# Changes to a nanobody against ribosomal protein bL21

The target is the bacterial large ribosomal subunit protein bL21.

Target sequence: MFAVVDLGGSQIRVEEGDRVRVNTIAGEPGDKVTLDNVLLVGQDGDTKIGTPKVEGAAVEASILDHGKAKKIRVFKMKRRKGYRRTNGHRQPYTELQIDKISA

Starting nanobody, numbered sequentially along the chain: QVQLVETGGGLVQPGGSLRLSCTASGFTFSSYYMNWVRQAPGKGLEWLSGISSSGVYTYYADSVKGRFTISRDNAKNTLYLQMNSLQPDDTAVYFCAKWLGNYMIIGSPRGLDIWGQGTQVTVSS

Predicted structure:
Amino acid sequence: MFAVVDLGGSQIRVEEGDRVRVNTIAGEPGDKVTLDNVLLVGQDGDTKIGTPKVEGAAVEASILDHGKAKKIRVFKMKRRKGYRRTNGHRQPYTELQIDKISA
Amino acid sequence: QVQLVETGGGLVQPGGSLRLSCTASGFTFSSYYMNWVRQAPGKGLEWLSGISSSGVYTYYADSVKGRFTISRDNAKNTLYLQMNSLQPDDTAVYFCAKWLGNYMIIGSPRGLDIWGQGTQVTVSS
Repeated sequence: MFAVVDLGGSQIRVEEGDRVRVNTIAGEPGDKVTLDNVLLVGQDGDTKIGTPKVEGAAVEASILDHGKAKKIRVFKMKRRKGYRRTNGHRQPYTELQIDKISA
Repeated sequence: QVQLVETGGGLVQPGGSLRLSCTASGFTFSSYYMNWVRQAPGKGLEWLSGISSSGVYTYYADSVKGRFTISRDNAKNTLYLQMNSLQPDDTAVYFCAKWLGNYMIIGSPRGLDIWGQGTQVTVSS
């Protein structure tokens, strides 16, 4: 069974046991988190499609850690007065352990 | 503007019951987890209960499990807490609250962003 969840404007396909990185959420490592903005659930050839959410579906997860991704090269703009040099940008994230998908 | 307004507090004898209500406005109530939190005199915040956006999933702190029941009516933008078997140590200001995001952290008031003004519950003989 898999689910597609919307968390912070990003859609993420998850299965039980996955470790995923998401945009930073509140909490500390070890905290249990539940998400119910489930857009789709698929199991054994059956698909429940949300309009926009699958009613009664939820994903339970645990916070593993918070961090920042590797540097991302930001588009350079050459201007002496308006020159902007952006050194690497590291996207903040939370790593989640997907514990259970309920549908 | 976002508002949460709690009502239904009061004075009750030990063993008694109360039902709290929280009326929400200024946001799409049916899209968010909702929570009850309390603060006893001179103590910190204690998360009590949470409920999923549809009302299908409910969660309770061990201190209130079996005595309190959370529910919601999304058509009325209202969150409820039925409190039974009240004891003097349940005396507190009770708040409804939510995160800005569409998730819930079970068992913790950390990061709750939107709060009501609270309603006083006093359990005394």

However reasonable they seem, the structures and binding effects described here are all computed, and none has been measured.

1. The first mutant combines S52Y in CDR2 with Y103D in CDR3, and predicted affinity decreases sharply from that of the starting design, our initial reference. In the reference, binder Ser52 only grazes target Asp36, whereas binder Tyr103 lies against target Leu7, Ile25 and Val33 and hydrogen-bonds to the backbone of Ala26. The mutant cannot be placed reliably on the target. A short, charged aspartate probably suits that nonpolar patch poorly, but a bulky ring at position 52 may also interfere. Neither change is kept.

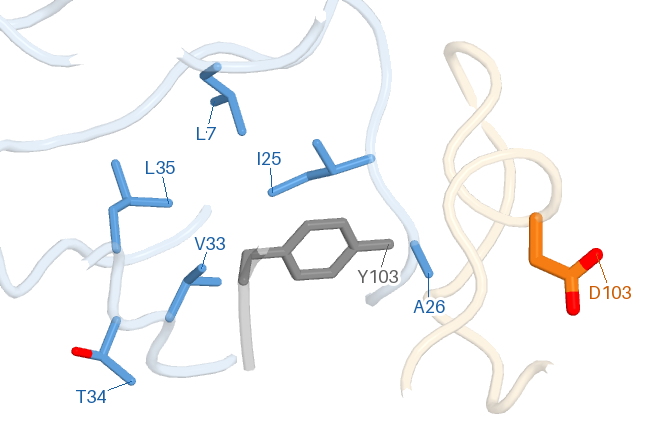
Y103D, with the mutant laid onto the reference pose, showing the old side chain in gray, the new one in orange, and target residues including Leu7, Ile25, Ala26 and Val33 in blue. Throughout, dashed lines are the polar contacts of just the one model drawn; the text goes by what most predictions agree on, which may be fewer bonds.

2. The CDR2 change S54D is predicted to be advantageous. Binder Ser54 makes only glancing contact with target Asp36 and Glu55, while the aspartate forms a salt bridge with target Lys53 and a hydrogen bond to the backbone of Gly56. Engaging this target loop, with a carboxylate facing its lysine, is a plausible source of the gain. Elsewhere, binder Ile105 replaces Tyr103 against target Val33, and binder Arg110 loses its salt bridge to target Glu28. This mutant becomes the reference.

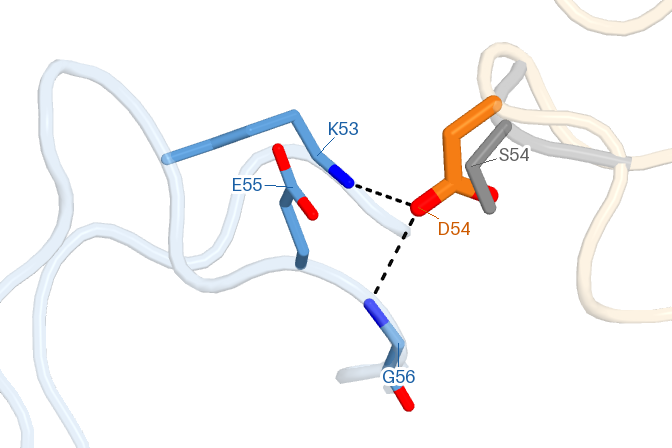
S54D beside target Lys53, Glu55 and Gly56.

3. Together, V56N in CDR2 and M104T in CDR3 are predicted to be very damaging. Binder Val56 rests on target Gly56, and binder Met104 pairs its backbone with that of target Thr34, a strand residue against which it also lies. No dependable pose emerges for the mutant. Both changes put polar groups where nonpolar ones meet the target, which may spoil the fit, but their separate effects are unknown. The reference stands.

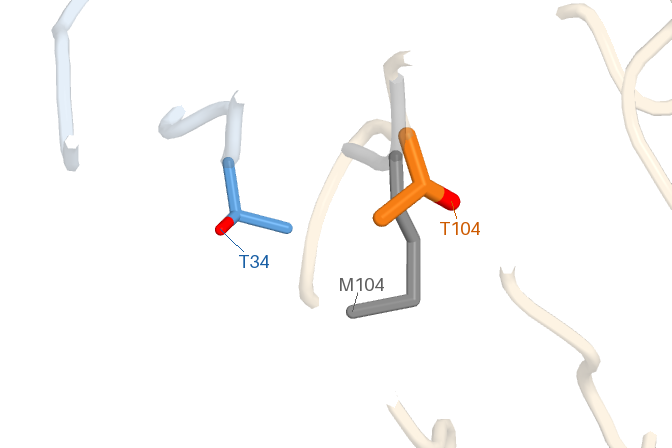
M104T next to target Thr34.

4. With Y33H in CDR1, predicted affinity decreases greatly. Binder Tyr33 covers target Thr34, Leu35 and Asp36, hydrogen-bonding to the backbone of this stretch and to the Thr34 side chain. Histidine is shorter and more polar, and probably cannot supply the same combination of reach and ring surface. The mutant's position on the target is uncertain, and tyrosine stays.

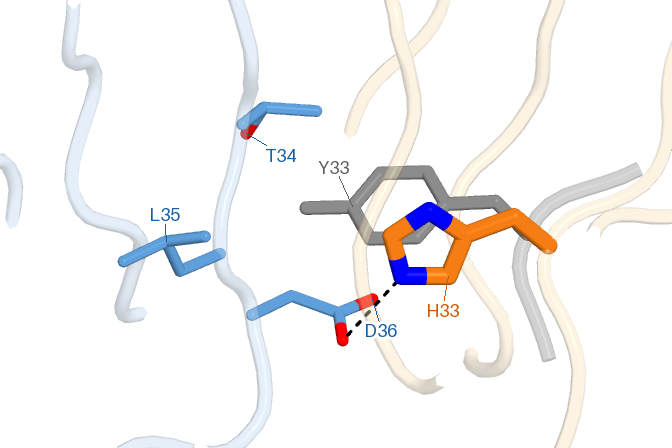
Y33H with target Thr34, Leu35 and Asp36.

5. S52A in CDR2 is predicted to be tolerated, leaving the design about level with the reference. Alanine, like the serine it replaces, just brushes target Asp36, so the hydroxyl at binder position 52 appears to contribute little. The change brings no clear benefit and is not carried forward.

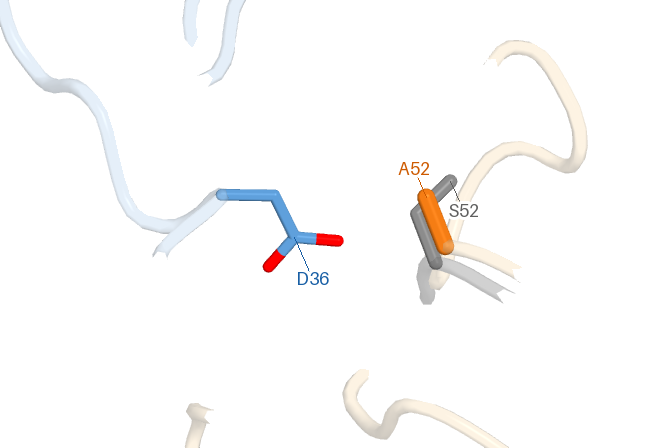
S52A near target Asp36.

6. Predicted affinity increases with R110N in CDR3. Binder Arg110 leans on target Glu28 and forms a salt bridge with Asp31, whereas asparagine scarcely reaches target Ala26 and Glu28. At the same time, binder Tyr103 takes back the contact with target Val33 from Ile105. The loop may settle more comfortably, but the contacts do not really explain why giving up a salt bridge should help. The new reference carries S54D and R110N.

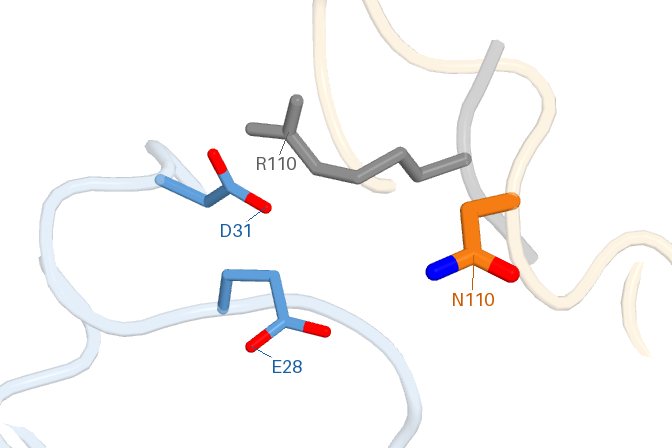
R110N alongside target Glu28 and Asp31.

7. The neighboring CDR3 changes I105L and I106A are predicted to be severely harmful as a pair. Binder Ile105 sits against target Ala26 and Asp31, and binder Ile106 lies along target Lys32, their backbones joined by hydrogen bonding. The mutant has no trustworthy modelled pose. Isoleucine branches close to the backbone and favors an extended chain, so the changes may weaken this strand pairing as well as alter the nonpolar surface. Neither can be blamed alone, and both are dropped.

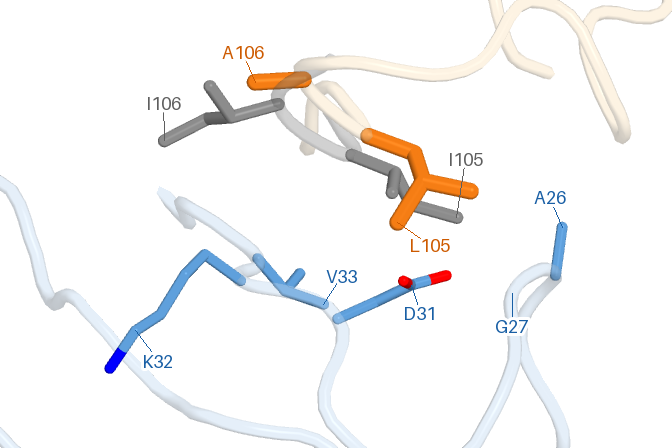
I105L and I106A, with the mutant laid onto the reference pose, near target Ala26, Gly27, Asp31, Lys32 and Val33.

8. L100E, also in CDR3, is predicted to be highly damaging. Binder Leu100 has no persistent contact with the target, yet the mutant yields no convincing complex, so direct contacts offer no explanation. One possibility is that leucine supports the shape of the loop in a way that a charged glutamate cannot. Leucine is retained.

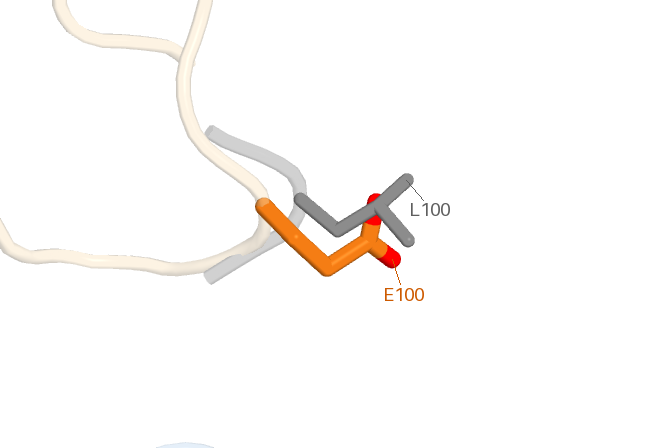
L100E, with no target residue close enough to be drawn.

9. For Y57H in CDR2, predicted affinity decreases steeply. Binder Tyr57 lies over target Gly56 and Ala58 and hydrogen-bonds to the Gly56 backbone. Histidine hardly meets either residue, and binder Tyr33 also loses its hydrogen bond to the backbone of target Leu35. In this setting the smaller ring seems to engage the target loop poorly, with an effect that extends to the adjoining contact. The reference is unchanged.

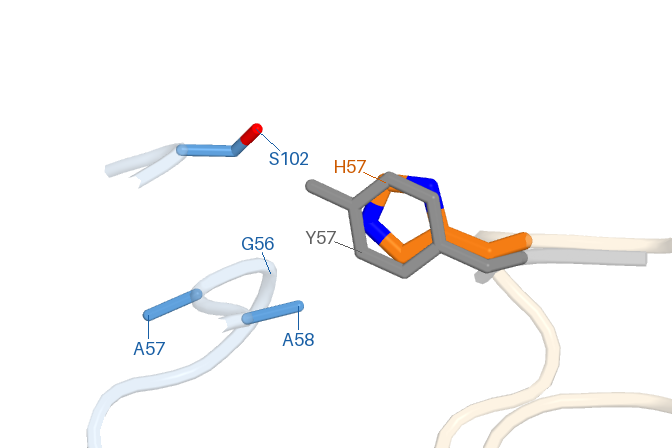
Y57H with target Gly56, Ala57, Ala58 and Ser102.

10. Y33F, which removes just the hydroxyl from the CDR1 tyrosine, is predicted to be harmful. Phenylalanine still covers target Thr34, Leu35 and Asp36, but the hydrogen bonds to Thr34 and to the backbone of Leu35 and Asp36 disappear. A new contact between binder Ile105 and target Val33 does not make up the loss. The penalty is milder than with histidine, suggesting that the six-membered ring does part of the work and the hydroxyl adds to it. The change is discarded.

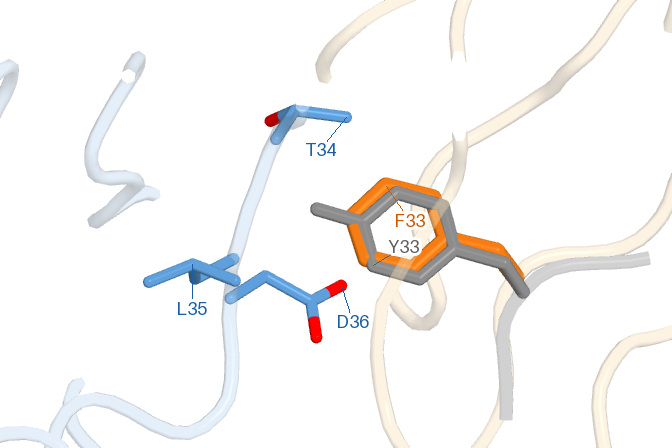
Y33F beside target Thr34, Leu35 and Asp36.

11. When Y33W is combined with Y103F, predicted affinity decreases by a wide margin. Both binder tyrosines offer ring contact together with hydrogen bonding, Tyr33 along target Thr34 to Asp36 and Tyr103 around target Ala26. Tryptophan may be too broad for the first site, and phenylalanine lacks a hydroxyl for the second. The mutant cannot be positioned with confidence, and either change could be responsible. Both tyrosines remain.

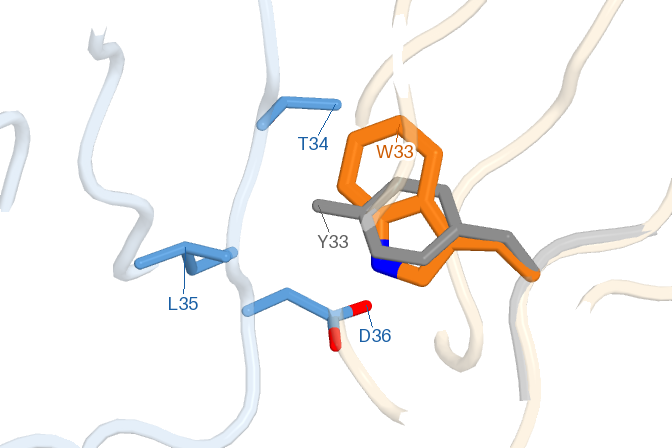
Y33W, with the mutant laid onto the reference pose, at target Thr34, Leu35 and Asp36.

12. A mutant bearing both Y33F and Y57H is predicted to be damaging, though less so than Y57H alone. Binder Phe33 again keeps its ring contacts without the hydrogen bonds, and binder Tyr103 loses touch with target Val33. This time, however, binder His57 holds on to target Gly56 and Ala58, including the hydrogen bond to the Gly56 backbone, which may explain the milder loss. Histidine can therefore reach this site in some models, and the penalties of single changes do not simply add. The pair is not adopted.

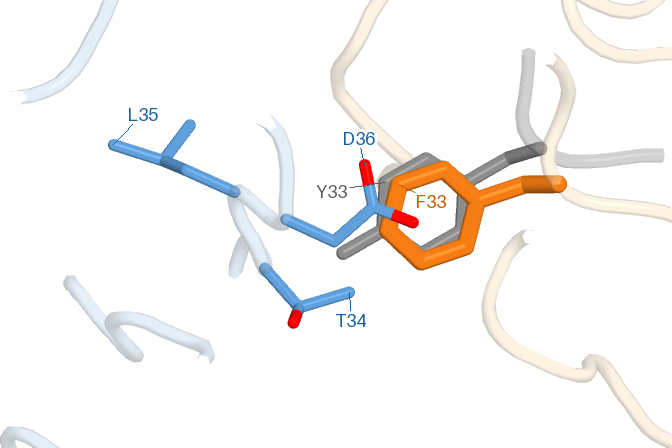
Y33F in the double mutant, with target Thr34, Leu35 and Asp36.

13. The CDR2 change Y59G is predicted to be very harmful. Binder Tyr59 presses against target Thr34 and hydrogen-bonds to it, joining binder Tyr33 and Met104 around that residue. With glycine, no reliable bound arrangement is found. Removing the side chain probably opens a gap in this cluster and may also loosen the binder's backbone. The reference keeps Tyr59.

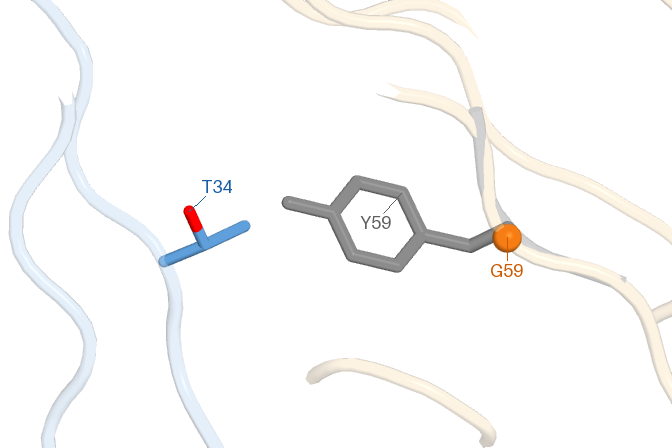
Y59G next to target Thr34.

14. Y57R in CDR2 and N102R in CDR3 are jointly predicted to be helpful. Binder Arg57 preserves the hydrogen bond to the backbone of target Gly56 and the contact with Ala58, as suits a long side chain ending in hydrogen-bond donors. Binder Asn102 touches target Leu7 and bonds to the backbone of Asp6 and Gly8, while Arg102 lies against target Asn37 instead. Binder Tyr103 also loses its contact with target Leu7. Added positive charge may suit a surface with several acidic residues, but the contacts give no clear reason for the gain, and neither change can take the credit alone. Both enter the reference.

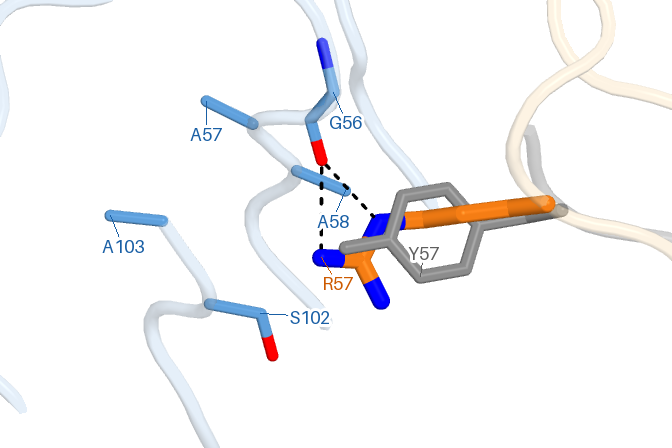
Y57R with target Gly56, Ala57, Ala58, Ser102 and Ala103.

15. N110R restores the starting residue and is predicted to be harmless, with no clear gain either. Binder Asn110 now has no stable contact with the target, whereas arginine lies against target Gly27 and Glu28 and forms salt bridges with Glu28 and Asp31. As in mutant 6, these ion pairs bring no net advantage, perhaps because they barely repay the cost of shedding water and fixing a flexible side chain. The earlier edge for asparagine seems to depend on the rest of the design. Asn110 stays.

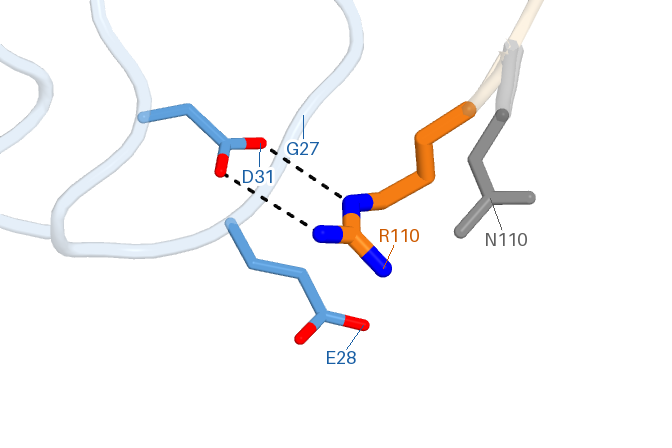
N110R near target Gly27, Glu28 and Asp31.

16. With S53W in CDR2 and R102Y in CDR3, predicted affinity decreases sharply. Binder Ser53 hydrogen-bonds to target Asp36 and Lys53. Tryptophan keeps only the bond from its own backbone to Asp36, and spreads over target Asp36, Lys53 and Glu55. Binder Tyr102 meets target Leu7 and Gly8 in place of Asn37. Elsewhere, the backbone of binder Ser31 gains a hydrogen bond to target Lys53, binder Tyr33 gains one to the backbone of target Thr34, and binder Tyr103 no longer rests against target Ala26. These mixed shifts do not show which change is costly, and neither is kept.

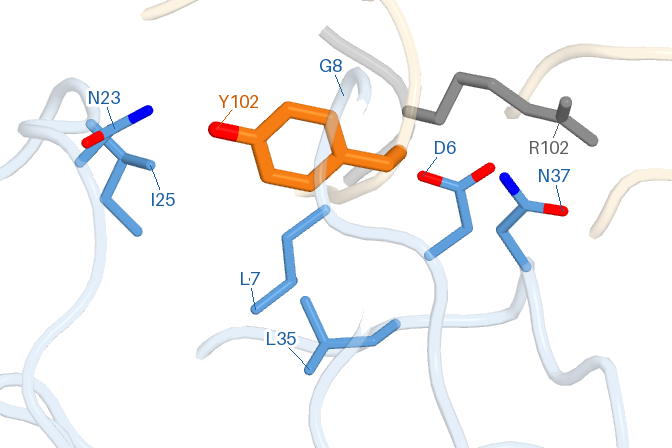
R102Y in the double mutant, among target residues including Asp6, Leu7, Gly8 and Asn37.

17. R102Y alone is predicted to be strongly damaging, so it is sufficient to account for the previous loss. Tyrosine retains the contact with target Asn37 and adds one with Gly8, and binder Tyr33 gains a hydrogen bond to the backbone of target Thr34. Nothing in these contacts explains the penalty. The charge or flexibility of arginine may matter here, or a rigid ring may be hard to accommodate. The reference retains Arg102.

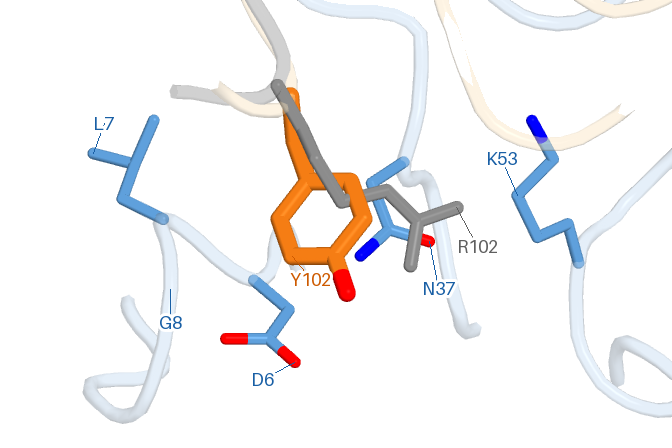
R102Y with target Asp6, Leu7, Gly8, Asn37 and Lys53.

18. S53W alone is predicted to be tolerated, with affinity about unchanged. The binder's backbone still hydrogen-bonds to target Asp36, and ring contact with target Asp36, Lys53 and Glu55 appears to offset the loss of serine's side-chain hydrogen bonds. This supports R102Y as the costly change in mutant 16. With no clear gain from tryptophan, Ser53 stays.

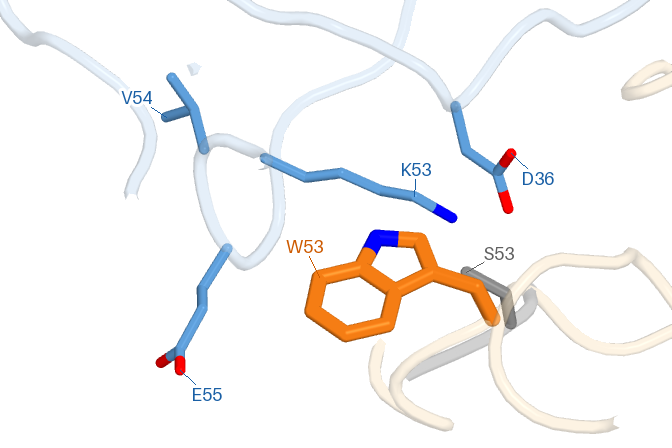
S53W beside target Asp36, Lys53, Val54 and Glu55.

The best design overall is mutant 14, which carries S54D, Y57R, N102R and R110N. It is predicted to bind far better than the starting nanobody, although confidence in its modelled interface is only moderate.

Final sequence: QVQLVETGGGLVQPGGSLRLSCTASGFTFSSYYMNWVRQAPGKGLEWLSGISSDGVRTYYADSVKGRFTISRDNAKNTLYLQMNSLQPDDTAVYFCAKWLGRYMIIGSPNGLDIWGQGTQVTVSS

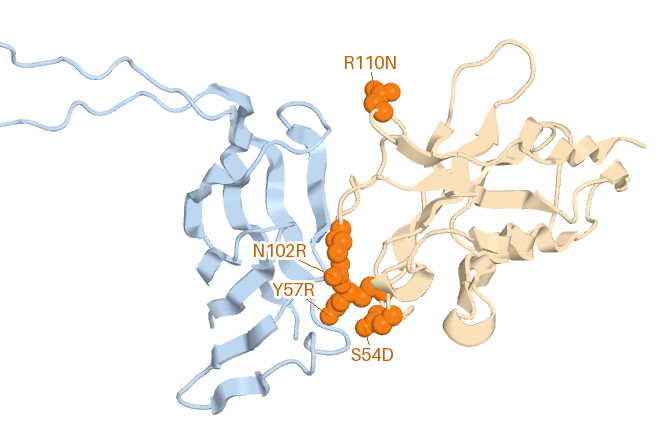
The whole final complex, with the target in pale blue, the binder in pale orange and the side chains that differ from the start as orange spheres.

Against this target, the predictions favor a binder built around the strand from Asp31 to Leu35. Binder Met104 and Ile106 pair their backbones with target Thr34 and Lys32, while binder Tyr33 and Tyr59 enclose Thr34 with rings and hydrogen bonds. Tyrosine is preferred at position 33, apparently for both its ring and its hydroxyl. Binder Tyr103 and Ile105 extend the contact toward the target loop at Ala26. Large, mostly nonpolar side chains look safest from 103 to 106, as does valine at 56, although these positions are changed only in pairs.

Around this core, the predictions favor aspartate at binder position 54, near target Lys53 and Gly56, and arginines at binder positions 57 and 102 taken together. There is more freedom at 52, which accepts serine or alanine, at 53, which accepts serine or tryptophan, and at 110, where asparagine does at least as well as a salt-bridging arginine. The single changes to avoid are histidine or phenylalanine at 33, histidine at 57, glycine at 59, tyrosine at 102, and glutamate in place of Leu100, even though that leucine makes no lasting contact with the target.